# A nanobody against a bacterial TfoX N-terminal domain protein

The nanobody covered one face of a helix on a bacterial TfoX N-terminal domain-containing protein, along with the neighbouring strands. Acidic side chains lay at one end of this surface, threonines ran along the middle, and a largely nonpolar patch sat between helix and strands. All structures and binding effects described here were predicted by computation, and none was measured.

Target sequence: MPDHPTDLFHDVATTALTQPGVATGTMMGFPCLRVGGAFFASCDHRTGDLIVKLPRHRVEQLIDAGRGKPFAPAGRTFREWVLIDDRDEARWVGLIDEARRFVSGQS

Starting nanobody: QVQLQESGGGLVEAGGSLRLSCLGSGLISSYRAMGWFRQAPGKEREFVASIRSADGRTNYADSVKGRFTISRDNAKNTVYLQMSSLKPEDTAVYYCAGYYWPYPWVWGQGTQVTVSS

Modelled complex:
């Protein structure tokens, strides 16, 4: 079985992919999950860190609590995306589902 | 391309048990996950259970937790769904499925399960 930095993301993504309307995609070269055409979760292909789309206040809350980091590719901070660099699978499943619900509610 | 063939469906009384099997024409261990979905007449296909290839971790829909068990036997290239304490609302066509990123789910043809009251 291959041991790649993105293996945890691909494994936890299978849970999200059981949900109606969830599909794969690519965002800035990173593997992504989308629902209704909108991206809600991704993985940095080099580090394996999780990146999830959440409301701005939720992103700020996570960062302020030391539970997430700014997602700032190419020096631009994305205020509705947060980087998660732990490897807590249960937490990842929960955050991905939170992100899916957030993005589904925007449409 | 791997094809999935379900078997073991049939008519069973409420409270009874049934074991579904899913045989792959190629290695089922090559998928990230194997699973079972079901579709009742007039309803959307819904998730039932899954098993991850990497570590064997299972997931279940709330409606079947404690009653259904997914398992696999890699030597026989087969995934099973053991169904117990069956209810009329479990009546559906049951589909085996395999998932490998980034491709769509590969589906079997389905096997009918009918639970009489």
């Amino acid at each position: 079985m291959p041991d790649h930095p993105t293996d945890l993301f691909h494994d936890v993504a299978t849970t999200a992919l059981t949900q109606p309307g969830v599909a794969t995609g690519t965002m800035m070269g990173f593997p992504c999950l989308r629902v209704g055409g909108a991206f809600f979760a991704s993985c940095d292909h080099r580090t394996g860190d999780l990146i999830v789309k959440l409301p701005r206040h939720r992103v700020e809350q996570l960062i302020d609590a030391g539970r997430g980091k700014p997602f700032a590719p190419a020096g631009r901070t994305f205020r509705e995306w947060v980087l998660i660099d732990d490897r807590d699978e249960a937490r990842w499943v929960g955050l991905i589902d939170e992100a899916r619900r957030f993005v589904s509610g925007q449409s | 391309q791997v094809q999935l063939q379900e078997s073991g469906g049939g008519l069973v009384e409420a409270g009874g048990s049934l074991r579904l099997s899913c045989l792959g024409s190629g290695l089922i261990s090559s998928y990230r996950a194997m699973g079972w979905f079901r579709q009742a007449p007039g309803k959307e296909r819904e998730f039932v259970a899954s098993i991850r290839s990497a570590d064997g971790r299972t997931n279940y829909a709330d409606s079947v937790k404690g009653r259904f068990t997914i398992s696999r036997d890699n030597a026989k290239n087969t995934v099973y769904l053991q169904m117990s304490s069956l209810k009329p609302e479990d009546t559906a066509v049951y589909y085996c499925a395999g998932y490998y990123w980034p491709y769509p789910w590969v589906w079997g043809q389905g096997t009918q399960v009918t639970v009489s009251s």

Numbering is sequential along each chain and follows no antibody scheme. Each round changed the incumbent, the best design up to that point.

## CDR1, CDR2 and the acidic patch

Round 1 tried R52A+N59Y, which ranked far lower than the starting design. In CDR2, R52 had rested against target D11 and formed a salt bridge with target E89, while N59 had only grazed target T15. The variant could not be placed reliably on the target. Losing a positive charge beside acidic residues was a plausible cause, though the bulky tyrosine may also have mattered.

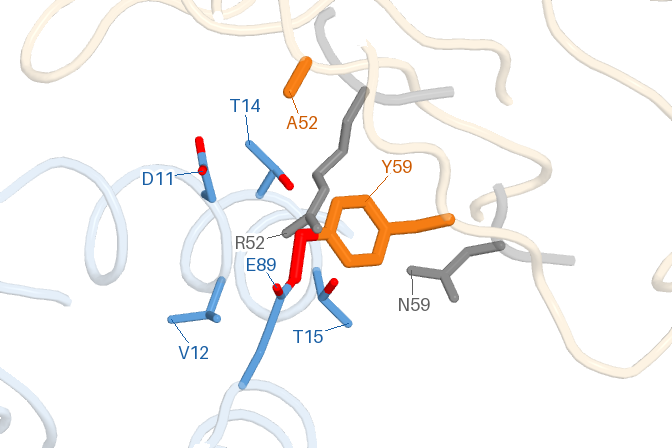
R52A+N59Y near target D11, T15 and E89, with old side chains in gray, new ones in orange and target residues in blue. Each close-up shows one of several predicted models, with close polar atoms joined by dashes; the text goes by what most predictions agree on, which may be fewer bonds.

In round 2, A54R gave a predicted gain and became the incumbent. Alanine at this CDR2 position had scarcely reached target D11, whereas arginine formed a salt bridge with it. The longer, positively charged side chain probably suited the cluster of carboxylates at this end of the helix.

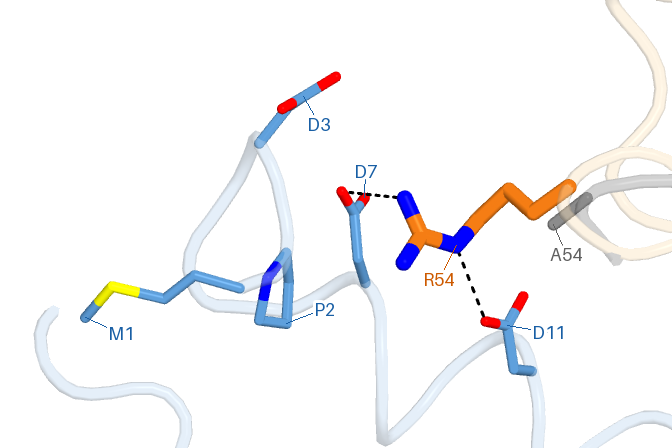
A54R with target D3, D7 and D11.

Round 3 made R32E, which was inferior by the score and was dropped. In CDR1, R32 had paired with target D7 and D11 and leaned on target H10, but glutamate kept only a faint touch on that histidine. Binder A33 lost its packing on target T14, and binder W105 its hydrogen bond to the backbone of target L17. New contacts from binder R52 to target D11 and binder W101 to target A13 apparently did not offset the charge reversal.

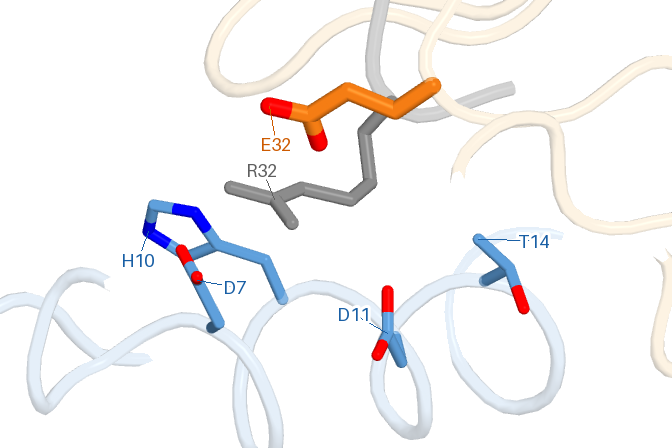
R32E with target D7, H10 and D11.

Round 4, R32K+P104F, brought a large predicted loss. Lysine kept the charge behind the salt bridges of R32, and phenylalanine replaced a CDR3 proline that had brushed target L17, V22, A23 and T24. No dependable binding mode emerged, so the effect of a shorter cation could not be separated from that of replacing a loop-stiffening proline.

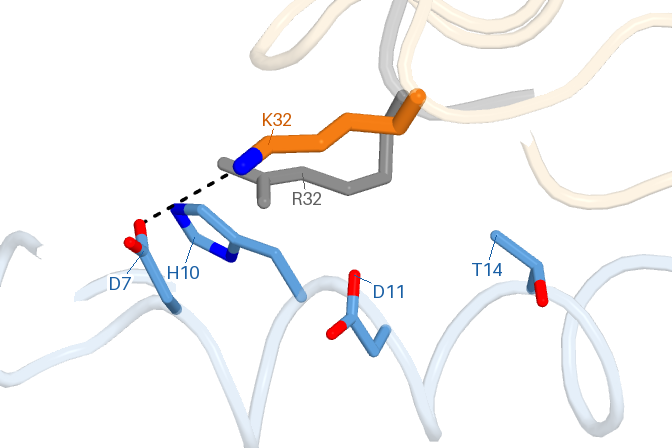
R32K with target D7, H10 and D11.

## The loops along the target helix

In round 5, Y99T ranked higher and was carried forward. The CDR3 tyrosine had hydrogen-bonded to target H10 and lain against target H10, T14 and L17, while threonine only skimmed the latter two. The contacts, which diminished, did not explain the gain.

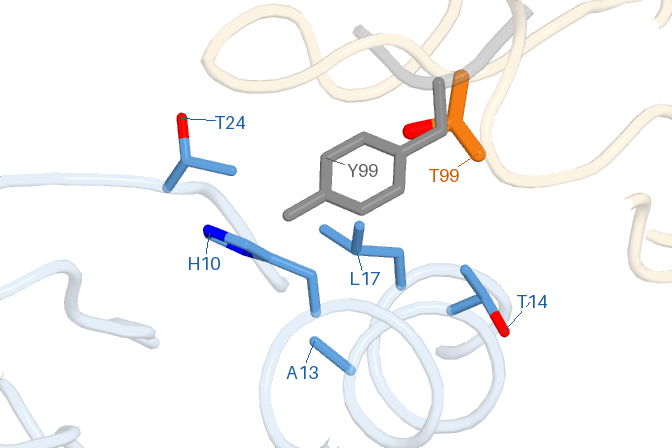
Y99T with target H10, T14 and L17.

Round 6 introduced R54E, and the variant was expected to be a weaker binder. The salt bridge from CDR2 to target D11 gave way to a carboxylate close to that same aspartate. Attraction had presumably turned into repulsion, and the incumbent kept its arginine.

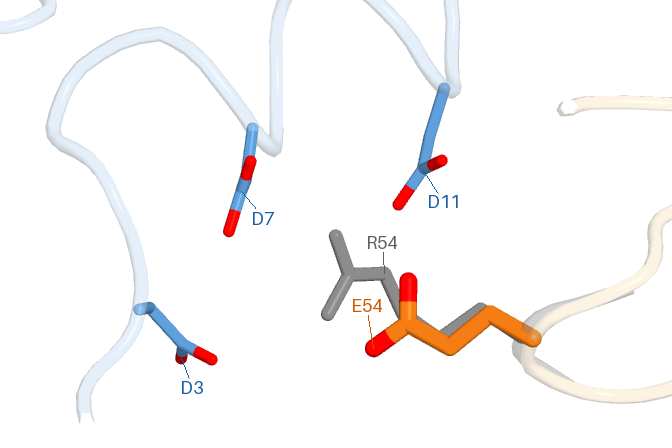
R54E with target D3, D7 and D11.

Round 7 combined S50P+R54S in CDR2 and was far inferior by the score. Serine 54 hydrogen-bonded to target D11 in place of the salt bridge, and proline 50 lost the marginal contact with target T18. Besides the missing charge, proline may have strained the backbone, but neither change was tested alone.

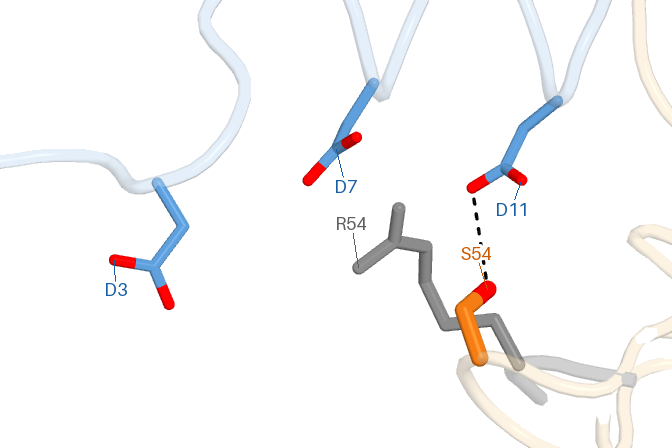
R54S with target D3, D7 and D11.

In round 8, R32N+A33T+Y100K was superior by the score, and all three changes were kept. In CDR1, N32 gave up the arginine's salt bridges to target D7 and D11 but stayed against target T14, and T33 hydrogen-bonded to that threonine where alanine had only packed. Position 100 in CDR3 had no consistent contact before or after. Elsewhere, binder T99 settled against target T14 and binder P102 against target P31, while binder D55 came near the like-charged target D11. The new hydrogen bond may have helped, although credit could not be assigned. In this combination, arginine at 32 was dispensable.

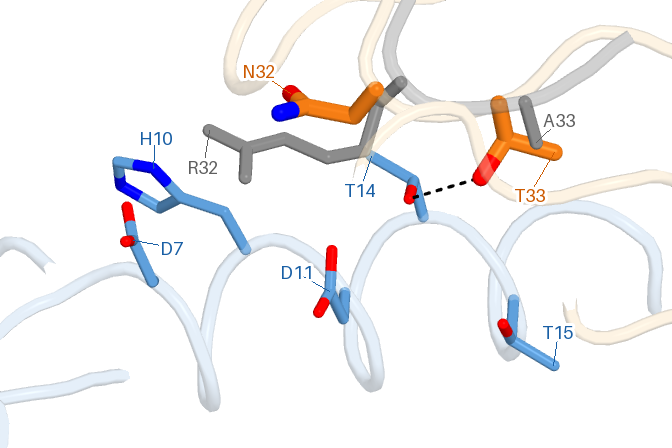
R32N+A33T with target D7, D11 and T14.

Round 9 tested R54H+N59L+W105F, with a large predicted loss. In the incumbent, R54 had bridged to target D3 and D11, N59 had grazed target T15, and W105 in CDR3 had covered target L17 and T18 while hydrogen-bonding to the leucine's backbone. The variant had no trustworthy placement. Histidine is mostly neutral and phenylalanine lacks the indole NH, so either could have contributed.

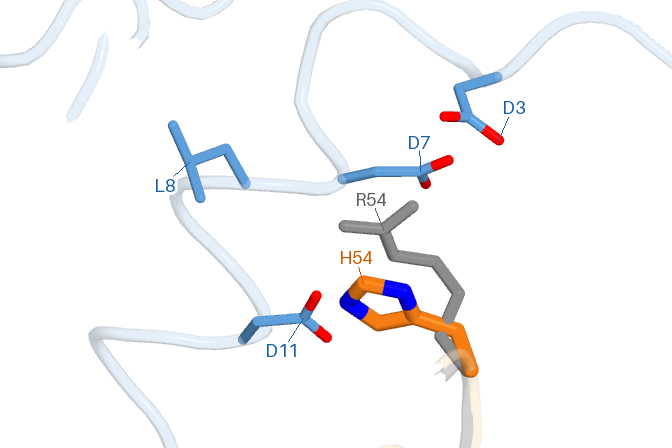
R54H, laid onto the earlier design's pose, with target D3, D7 and D11.

## CDR2 and the residues flanking it

Round 10 made the single change N59R, which ranked far lower. Arginine lay against target T15, which asparagine had hardly reached, and binder D55 was no longer close to target D11 and E89. These shifts looked harmless or helpful and left the loss unexplained. Extra positive charge was evidently not favored everywhere in CDR2.

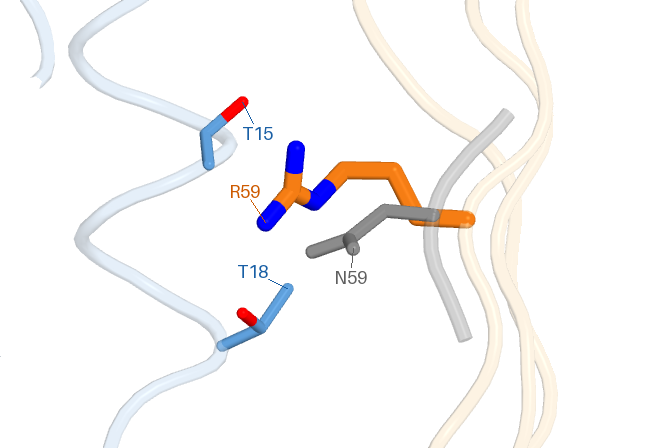
N59R with target T15 and T18.

In round 11, T33A+R52N+R54G was inferior by the score. Alanine 33 kept only packing on target T14. Asparagine 52 hydrogen-bonded to target D11 and T14 but lost the salt bridge to target E89, and glycine 54 made no lasting contact. Binder W101 gained a hydrogen bond to target H10, while binder N32 left target T14. The new neutral hydrogen bonds seemed an incomplete substitute for what was removed.

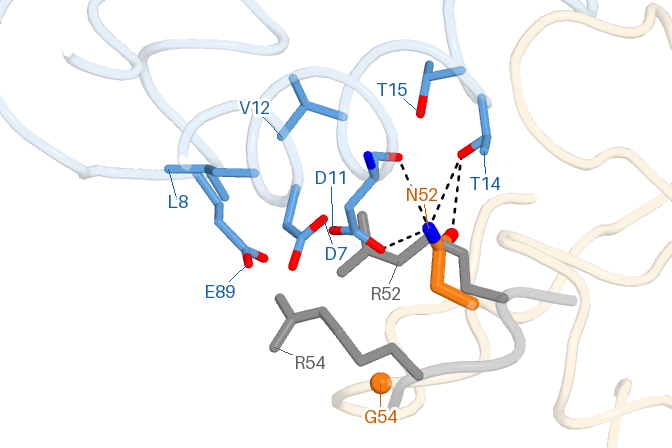
R52N+R54G with target D7, D11, T14 and E89.

Round 12 tried R54I, giving a design expected to be a much weaker binder. Isoleucine only just met target D11, without the arginine's salt bridges or its packing on target D7. Binder R52 and D55 also drew away from target D11. A branched nonpolar side chain was probably a poor match for these carboxylates.

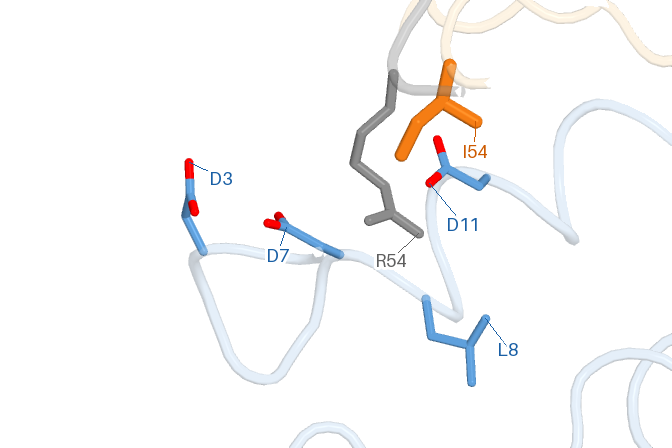
R54I with target D3, D7 and D11.

Round 13, M34I+S50G, produced a predicted gain and a new incumbent. Position 34 in CDR1 had no regular target contact in either form, and glycine 50 shed the serine's light touch on target T18. Nearby, binder T33 added packing on target T14, and binder N59 formed a hydrogen bond with target T18. The benefit was probably indirect, with one or both changes letting the loops sit better on the helix.

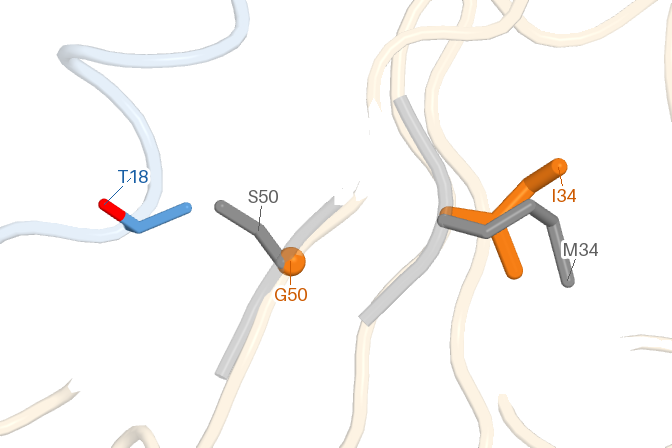
M34I+S50G with target T18.

## CDR3, the strand patch and the helix face

In round 14, R52H+R57Q+W105R ranked far lower. Both CDR2 arginines had formed salt bridges with target E89, R52 had also paired with target D11, and W105 had rested on target L17 and T18. No reliable complex was predicted. Taking charge away from the acidic patch and placing it beside a leucine may both have been costly.

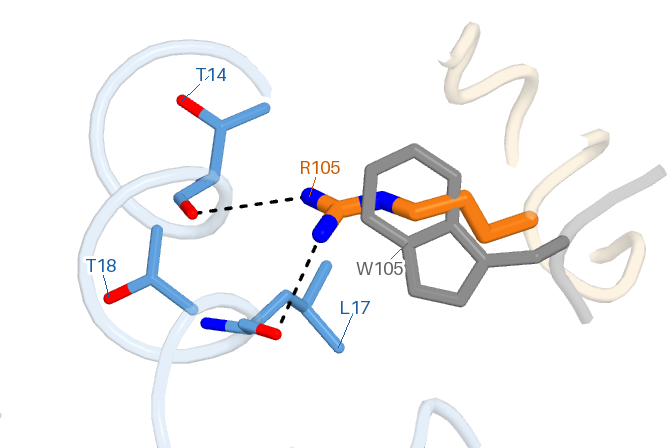
W105R with target T14, L17 and T18.

Round 15 made P102L, which was far inferior by the score. This CDR3 proline had lain against target P31 while its backbone hydrogen-bonded to target T24. With leucine, the binder's position became uncertain. Since leucine is also nonpolar, the result suggested that the rigid proline ring had shaped the loop to meet the strands.

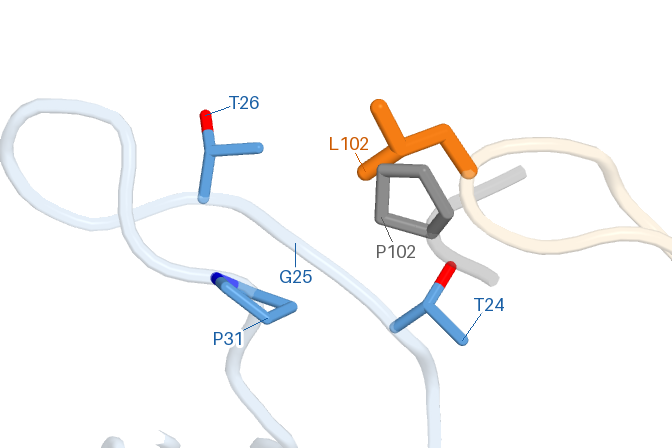
P102L with target T24 and P31.

Round 16 combined R54A+T99F+W101Y and gave a large predicted loss. Binder W101 had nestled among target F9, H10 and A13 of the helix and T24, P31, C32 and L33 of the strands. Binder R54 had paired with target D7 and D11, and binder T99 had touched target T14. The variant could not be positioned with confidence. Tyrosine may have been too small for the tryptophan's site, but the other changes also removed residues that had each brought a gain.

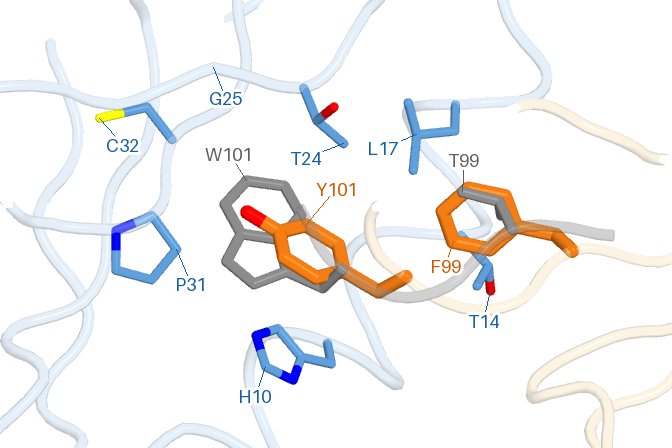
T99F+W101Y with target H10, T14, T24 and P31.

In round 17, T33I+R52M ranked lower, and the incumbent stood. Isoleucine still packed against target T14 and methionine against target D11, but the threonine's hydrogen bond and the arginine's salt bridges were gone. Binder N59 also lost its hydrogen bond to target T18. Similar shapes without the polar groups appeared insufficient here.

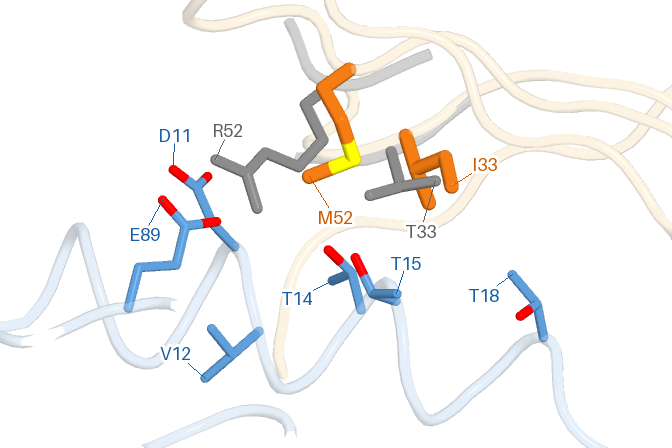
T33I+R52M with target D11, T14, T18 and E89.

## The whole interface

The best design was the incumbent from round 13. It carried R32N+A33T+M34I+S50G+A54R+Y99T+Y100K, ranked far higher than the start, and had a confidently predicted interface.

Final nanobody: QVQLQESGGGLVEAGGSLRLSCLGSGLISSYNTIGWFRQAPGKEREFVAGIRSRDGRTNYADSVKGRFTISRDNAKNTVYLQMSSLKPEDTAVYYCAGTKWPYPWVWGQGTQVTVSS

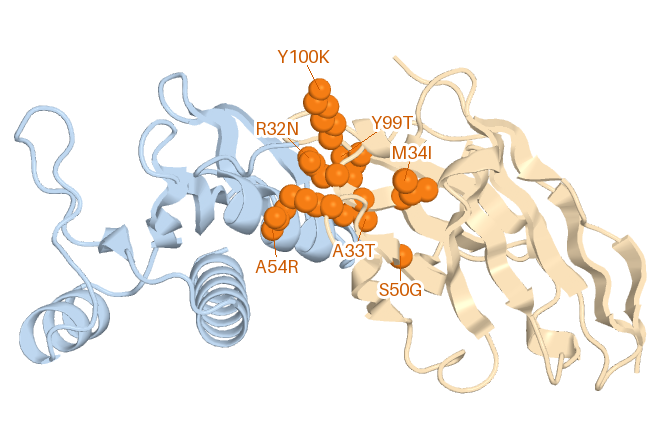
The final complex, with the target in pale blue, the binder in pale orange and side chains that differ from the start as orange spheres.

The predictions favored a binder that matched each part of the surface. At the acidic end, arginines at 52, 54 and 57 met target D7, D11 and E89, with the clearest evidence at 54. In the middle, compact polar residues N32, T33 and T99 surrounded target T14, and N59 hydrogen-bonded to target T18. On the nonpolar side, W101 lay between helix and strands, P102 met the strands, and W105 and framework F47 together covered target L17 and T18. Binder I34, G50 and K100 arrived in combinations and made no steady contact of their own.

Among single changes, the predictions disfavored glutamate at 32 or 54, isoleucine at 54, arginine at 59 and leucine at 102. Every combination that replaced R52, R57, W101 or W105 also ranked lower. Overall, they favored keeping the arginines facing the acids, small hydrogen-bonding side chains facing the threonines, and the tryptophan and proline rings of CDR3 against the nonpolar patch.